The starting design was a 120-residue nanobody (VHH) modelled against an acyl-CoA thioesterase from an Actinomycetota bacterium, where it lay across an arginine-rich helix.

Target sequence: MTIHRIQIDRRFSDLDQLGHVNNVVYGDYIQEARIRVNRRVRAEGIEMPAQVVARQEIDYIRPLHLNPEPIVVEVWVASVGNSSYVQLQRIFDNDGTLAAKARTVVVAFDPIAEKSLPLPASFREYLLGSLEVVE

Starting nanobody sequence: QVQLQESGGGLVQAGGSLRLSCAASGSLFGVYAMGWYRQAPGKQRELVAAILDDGETIYANSVKGRFTISRDNAANTVYLQMNSLKPEDTAVYYCNVMKELSFYQPITYWGQGTQVTVSS

Residues were numbered sequentially along each chain, without an antibody numbering scheme. In the binder's CDR2, Leu52 rested on target Arg39, Arg40 and Ala43, and Ile58 on target Ala43 and Glu44, while Asp53 and Glu56 formed salt bridges with target Arg39 and Arg40, respectively. In CDR3, Met98 covered target Arg42 and Ala43, Glu100 paired with target Arg39 and Arg42, and Pro106 leaned on that same Arg42. Tyr32 of CDR1 met target Arg39, and framework Leu47 met target Glu44.

All structures and effects on binding came from computation rather than measurement. Each mutant was built on the best nanobody obtained up to that point, termed the parent sequence.

## Mutant 1: positions 52 and 100

Here p.Leu52Asn and p.Glu100Ser greatly lowered predicted binding. Leu52 had provided a nonpolar surface against target Arg39, Arg40 and Ala43, and Glu100 had countered the charges of target Arg39 and Arg42. The mutant could not be placed reliably on the target. Poorer hydrophobic packing and lost charge pairing were both plausible causes, but their shares could not be separated. The starting design remained the parent sequence.

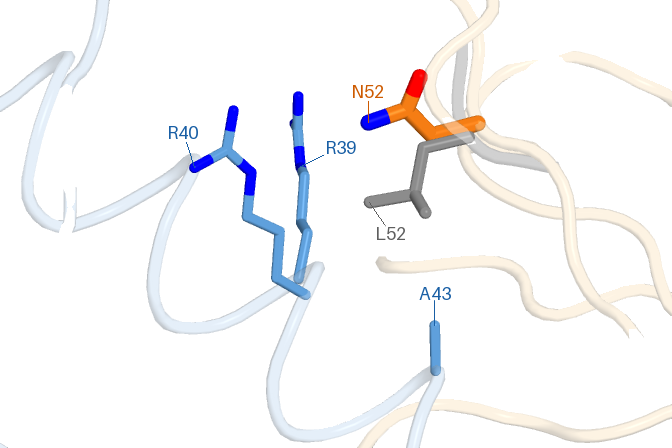
The p.Leu52Asn mutation, overlaid on the parent pose, with the old side chain in gray, the new one in orange and target Arg39, Arg40 and Ala43 in blue. The close-ups each come from a single predicted structure, whose polar contacts are dashed; a bond that most other predictions lack is treated as absent in the text.

## Mutant 2: positions 32 and 104

The predicted consequence of p.Tyr32Phe and p.Tyr104Gly was strengthened binding. Without its hydroxyl, the ring at position 32 still lay against target Arg39. In CDR3, Tyr104 had only grazed target Arg42, and Gly104 made no persistent contact. Its neighbour Gln105, however, gained a hydrogen bond to the backbone of target Met48 and packing against target Ala50. Glycine may have allowed the loop to settle differently, although neither mutation was tested alone. Both were carried forward.

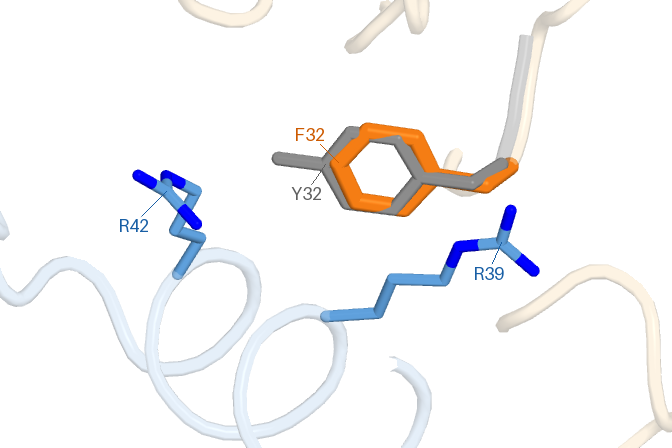
The p.Tyr32Phe mutation beside target Arg39 and Arg42.

## Mutant 3: positions 53 and 106

In the presence of p.Asp53Pro and p.Pro106Ile, modelled binding appeared sharply diminished. Asp53 had been paired with target Arg39, and Pro106 had rested on target Arg42; no dependable complex emerged after their replacement. Besides deleting a charge, the mutations imposed a proline on CDR2 and removed one from CDR3, which could have distorted either loop. Neither was kept.

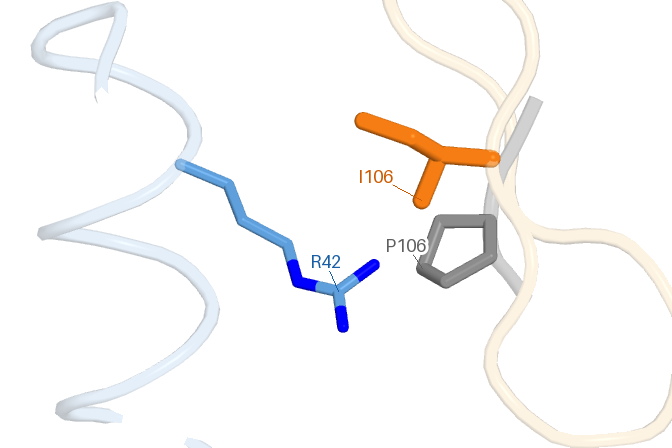
The p.Pro106Ile mutation beside target Arg42.

## Mutant 4: positions 57 and 106

Here p.Thr57Trp and p.Pro106Trp lowered computed binding. Trp57, like the threonine before it, scarcely reached target Arg40. Trp106 maintained contact with target Arg42 and extended to Met48, but binder Gln105 lost its hydrogen bond to target Met48 and its packing on target Ala50. The bulky indole may have gained its contact by displacing its neighbour. The parent sequence was retained.

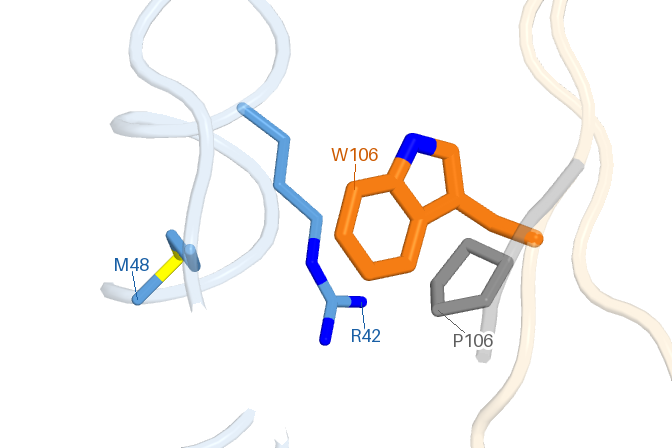
The p.Pro106Trp mutation with target Arg42 and Met48.

## Mutant 5: positions 32 and 56

The expected consequence of p.Phe32Asp and p.Glu56Leu was severely weakened binding. The mutations removed the ring lying on target Arg39 and the carboxylate paired with target Arg40, leaving the binder's placement uncertain. An aspartate might seem a natural partner for arginine, but it offers little surface to the long aliphatic stem of that side chain. Either loss could have mattered, and the mutant was discarded.

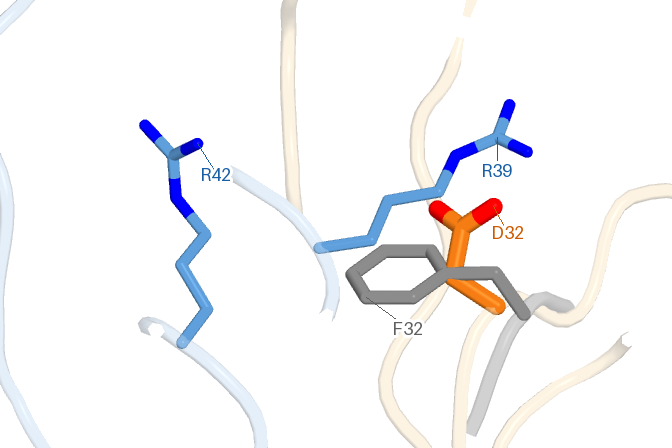
The p.Phe32Asp mutation, overlaid on the parent pose, near target Arg39 and Arg42.

## Mutant 6: positions 52 and 98

With p.Leu52Asp and p.Met98Ile present, predicted binding appeared greatly diminished. Leu52 and Met98 had both covered target Ala43 and adjoining arginines, and no credible pose was found without them. Burying a carboxylate near an alanine methyl group would probably be costly, and branched isoleucine may have fitted less readily than flexible methionine. The parent sequence stood.

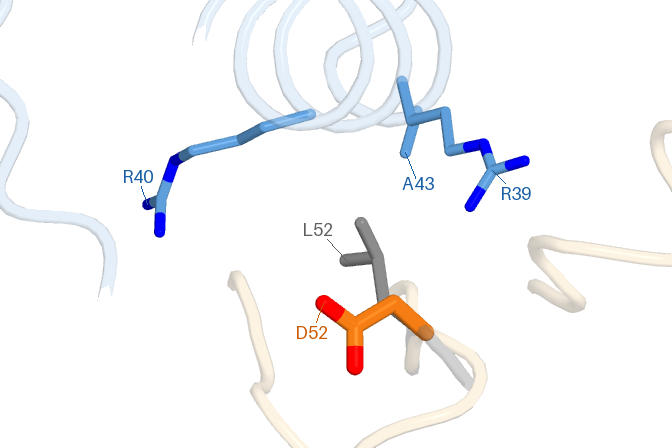
The p.Leu52Asp mutation, overlaid on the parent pose, facing target Arg39, Arg40 and Ala43.

## Mutant 7: positions 32, 52 and 58

Together, p.Phe32Tyr, p.Leu52Ala and p.Ile58Val markedly lowered modelled binding. The complex could no longer be predicted with confidence. Since tyrosine at position 32 had been accommodated in the starting design, the shortened CDR2 side chains were the likelier cause: Leu52 and Ile58 had between them covered target Arg39, Arg40, Ala43 and Glu44. Hydrophobic character was perhaps insufficient without the necessary reach. None of the mutations was adopted.

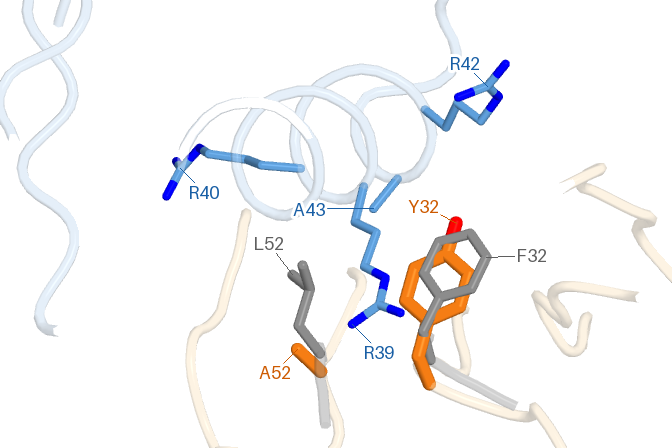
The p.Phe32Tyr and p.Leu52Ala mutations, overlaid on the parent pose, with target Arg39, Arg40, Arg42 and Ala43.

## Mutant 8: positions 58 and 98

The computed consequence of p.Ile58Asn and p.Met98Lys was much weaker binding. Ile58 had lain against target Arg40, Ala43 and Glu44, and Met98 against target Arg42 and Ala43, whereas the mutant had no well-defined pose. Both replacements brought polar groups to sites of nonpolar packing, and the lysine may also have been repelled by the target's arginines. The mutant was set aside.

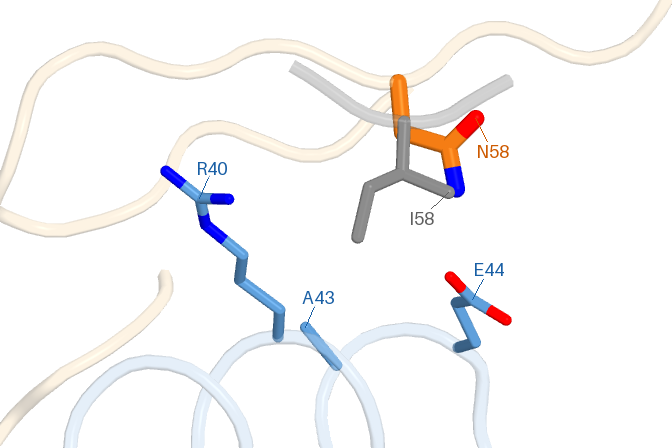
The p.Ile58Asn mutation with target Arg40, Ala43 and Glu44.

## Mutant 9: positions 56 and 106

In the presence of p.Glu56Asp and p.Pro106Ser, predicted binding appeared enhanced. The shorter Asp56 gave up packing against target Arg40 but preserved the salt bridge, and Ser106 only brushed target Arg42. The new contacts arose elsewhere: binder Phe103 settled onto target Ala50 and Val52 and formed a main-chain hydrogen bond with the backbone of Gln51, in a target strand. Releasing the proline's constraint may have let CDR3 reach this strand, although a contribution from Asp56 could not be excluded. This mutant became the parent sequence.

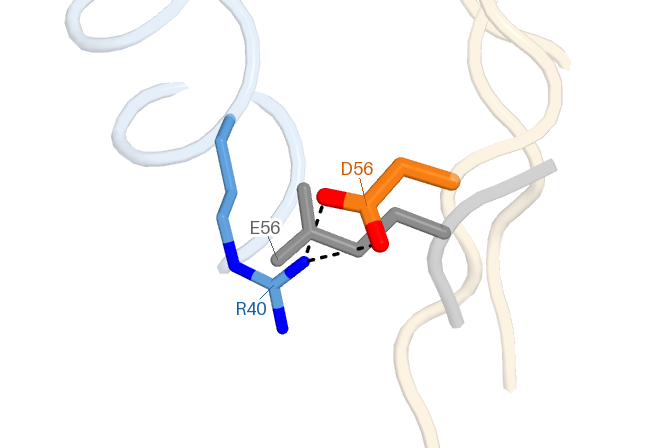
The p.Glu56Asp mutation beside target Arg40.

## Mutant 10: positions 29 and 108

Here p.Phe29Ser and p.Thr108Asp kept predicted binding roughly steady. Position 29 had no lasting contact before or after. Asp108 acquired a salt bridge with target Arg42 but also approached the like-charged target Glu47. Meanwhile, a hydrogen bond to target Arg42 was gained by binder Ser106 and lost by the backbone of Gly104. These gains and losses may have cancelled, and the parent sequence was left unchanged.

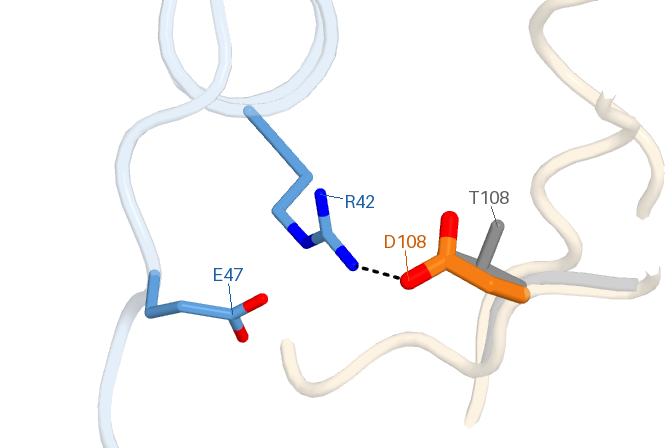
The p.Thr108Asp mutation with target Arg42 and Glu47.

## Mutant 11: positions 32 and 103

The modelled consequence of p.Phe32Gln and p.Phe103Thr was greatly weakened binding. In the parent, Phe32 lay on target Arg39 and Arg42, while Phe103 occupied a hydrophobic patch formed by target Ala50, Val52, Phe109 and Pro111. No trustworthy pose remained, possibly because exchanging these rings for polar side chains undermined separate parts of the interface at once. Both mutations were dropped.

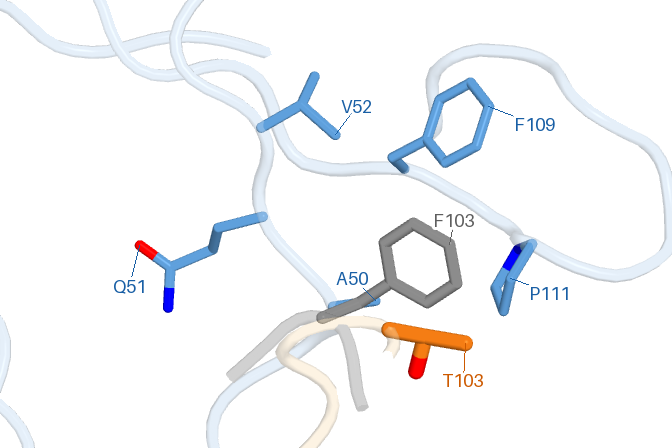
The p.Phe103Thr mutation with target Ala50, Gln51, Val52, Phe109 and Pro111.

## Mutant 12: positions 32, 52 and 100

With p.Phe32Glu, p.Leu52Val and p.Glu100Gln in place, computed binding appeared strongly diminished. The mutations removed the ring against target Arg39 and Arg42, shortened the side chain over target Ala43, and neutralised a salt-bridge partner of target Arg39. The binder could not be positioned with any certainty, so the new acid at position 32 apparently failed to compensate. The parent sequence was kept.

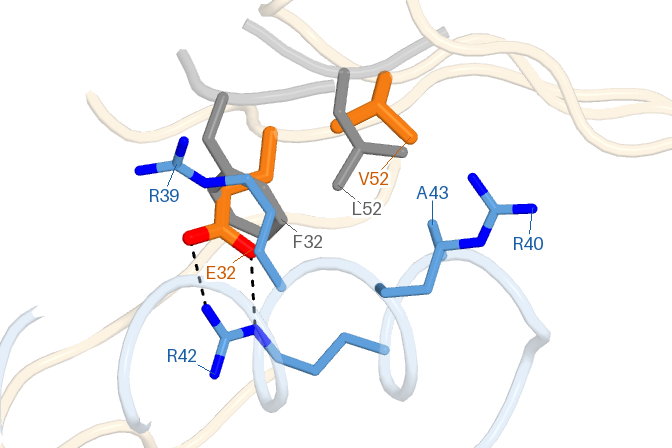
The p.Leu52Val and p.Phe32Glu mutations with target Arg39, Arg40, Arg42 and Ala43.

## Mutant 13: positions 98, 103 and 104

Here p.Met98Phe, p.Phe103Ile and p.Gly104Glu sharply lowered expected binding. Phe98 still covered target Arg42 and Ala43. Glu104 kept the backbone hydrogen bond to target Arg42 while adding a salt bridge with target Arg34 and packing on Gln51, and binder Ser106 gained a hydrogen bond to target Arg42. Ile103, however, disengaged from the hydrophobic patch and the strand backbone. That loss may have outweighed the added polar contacts, though no mutation was isolated. The mutant was not pursued.

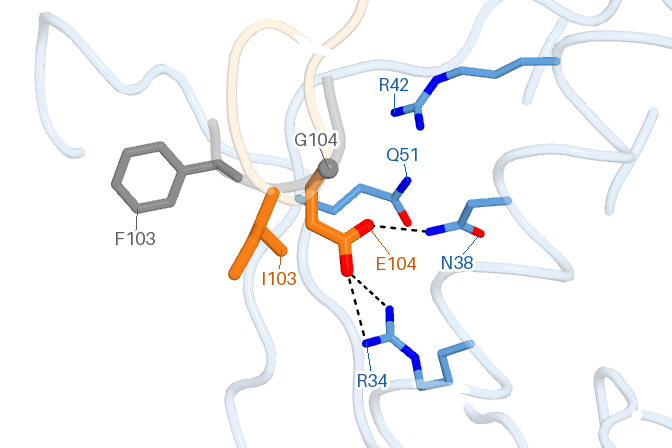
The p.Phe103Ile and p.Gly104Glu mutations, with the parent binder overlaid on the new pose, near target Arg34, Asn38, Arg42 and Gln51.

## Mutant 14: positions 102, 103 and 107

The predicted consequence of p.Ser102Pro, p.Phe103Tyr and p.Ile107Leu was stronger binding. Tyr103 reproduced the phenylalanine's packing and its backbone bond with target Gln51, and positions 102 and 107 remained without stable target contacts. Binder Gln105 gained a backbone hydrogen bond to target Arg42. Proline might have steadied the bound shape of the loop, but the contacts did not reveal which mutation was responsible. All three entered the parent sequence.

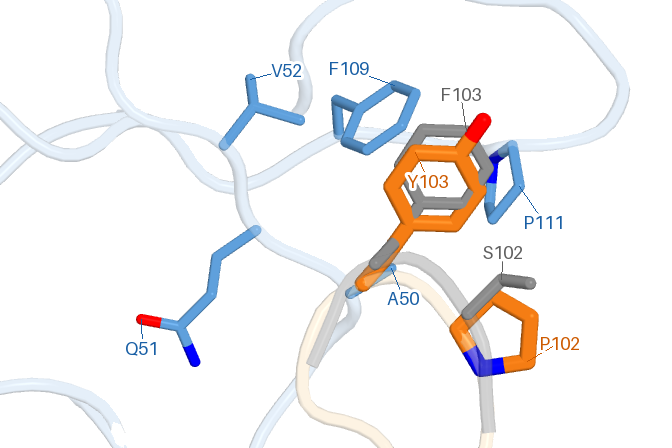
The p.Phe103Tyr and p.Ser102Pro mutations with target Ala50, Gln51, Val52, Phe109 and Pro111.

## Mutant 15: positions 56 and 104

In the presence of p.Asp56Pro and p.Gly104Ile, modelled binding appeared severely diminished. Target Arg40 lost its salt bridge with binder Asp56 and its hydrogen bond with the backbone of binder Thr57. Ile104 touched target Asn38 and Gln51 but lacked the glycine's backbone bond to target Arg42. The new packing seemed a poor exchange for polar links to the helix, and neither mutation was retained.

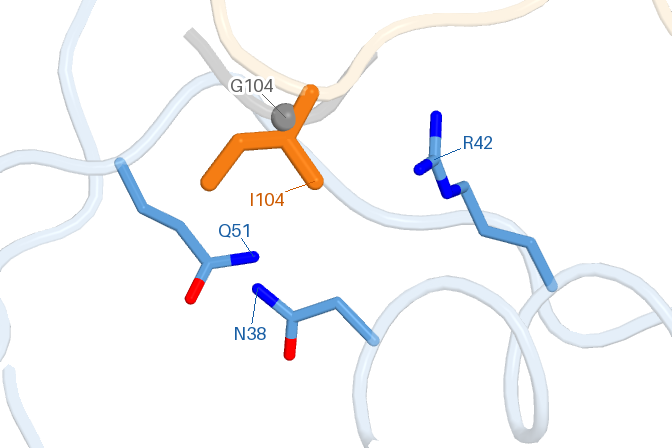
The p.Gly104Ile mutation with target Asn38, Arg42 and Gln51.

## Mutant 16: positions 53 and 105

Introducing p.Asp53Tyr and p.Gln105Tyr lowered predicted binding. Tyr53 offered no regular contact in place of the salt bridge with target Arg39. Tyr105 preserved the backbone bond to target Arg42 and the packing on Ala50, yet binder Tyr103 lost its hold on target Ala50, Gln51 and Val52. The missing charge, crowding within CDR3, or both could have accounted for the decline. The parent sequence was unchanged.

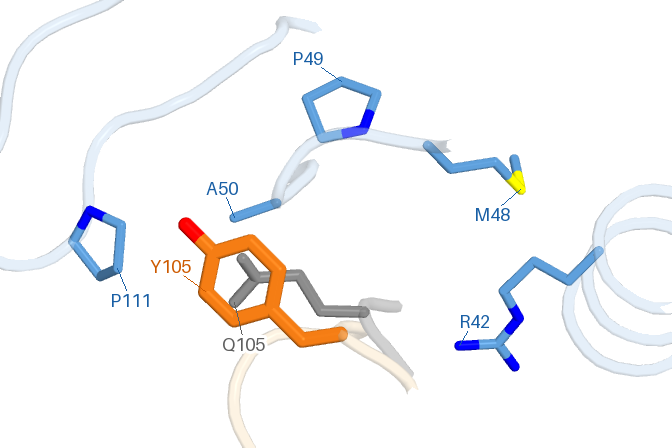
The p.Gln105Tyr mutation with target Arg42, Met48, Pro49, Ala50 and Pro111.

## Mutant 17: positions 103 and 105

The computed consequence of p.Tyr103Gln and p.Gln105Phe was weakened binding. Gln103 reached only Pro111 of the target's hydrophobic patch and no longer bonded to the backbone of target Gln51. Phe105 merely maintained the existing contacts with target Arg42 and Ala50, suggesting that a ring at position 105 could not substitute for one at 103. The mutant was rejected.

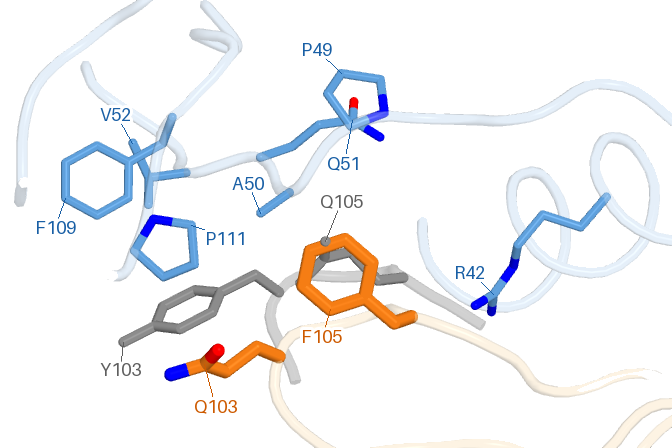
The p.Tyr103Gln and p.Gln105Phe mutations with target Arg42, Pro49, Ala50, Gln51, Val52, Phe109 and Pro111.

## Mutant 18: positions 32 and 106

With p.Phe32Ala and p.Ser106Arg present, predicted binding appeared greatly diminished. Phe32 had lain against target Arg39 and Arg42, and Ser106 against the latter; the mutant yielded no reliable arrangement. Alanine presumably left a gap, while the added arginine risked crowding and repulsion beside the basic helix. Neither mutation was taken forward.

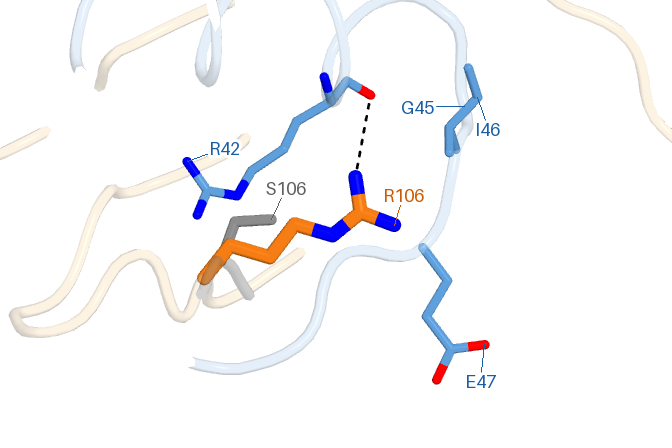
The p.Ser106Arg mutation with target Arg42, Gly45, Ile46 and Glu47.

## The final design and the target's preferences

The best design overall was mutant 14, which had accumulated p.Tyr32Phe, p.Glu56Asp, p.Ser102Pro, p.Phe103Tyr, p.Tyr104Gly, p.Pro106Ser and p.Ile107Leu. Its interface was modelled with confidence, and it was predicted to bind far better than the starting design.

Final nanobody sequence: QVQLQESGGGLVQAGGSLRLSCAASGSLFGVFAMGWYRQAPGKQRELVAAILDDGDTIYANSVKGRFTISRDNAANTVYLQMNSLKPEDTAVYYCNVMKELPYGQSLTYWGQGTQVTVSS

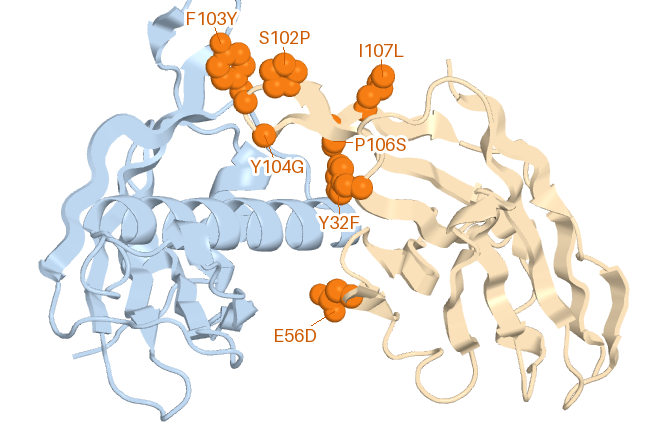
The whole final complex, with the target in pale blue, the binder in pale orange and the side chains that differ from the start as orange spheres.

On the target helix, the predictions favored nonpolar packing accompanied by acidic side chains. The binder supplied an aromatic ring at position 32 against target Arg39 and Arg42, and the sizeable hydrophobic residues Leu52, Ile58 and Met98 around target Ala43. Its carboxylates at 53, 56 and 100 met the charges of target Arg39, Arg40 and Arg42, with either aspartate or glutamate serving at 56. Beyond the helix, the models favored phenylalanine or tyrosine at binder position 103, seated on target Ala50, Val52, Phe109 and Pro111 and bonded through its backbone to target Gln51. Small residues at binder positions 104 and 106 accompanied a CDR3 shape in which the backbone of 104 and 105 engaged target Arg42.

Because mutations were always combined, these preferences remained inferences. With that reservation, the predictions argued against removing the binder's rings at 32 and 103, shortening 52 and 58, making 52, 58 or 98 polar, giving up the interfacial acids, adding positive charge near the target's arginines, and placing bulkier side chains at 104 to 106.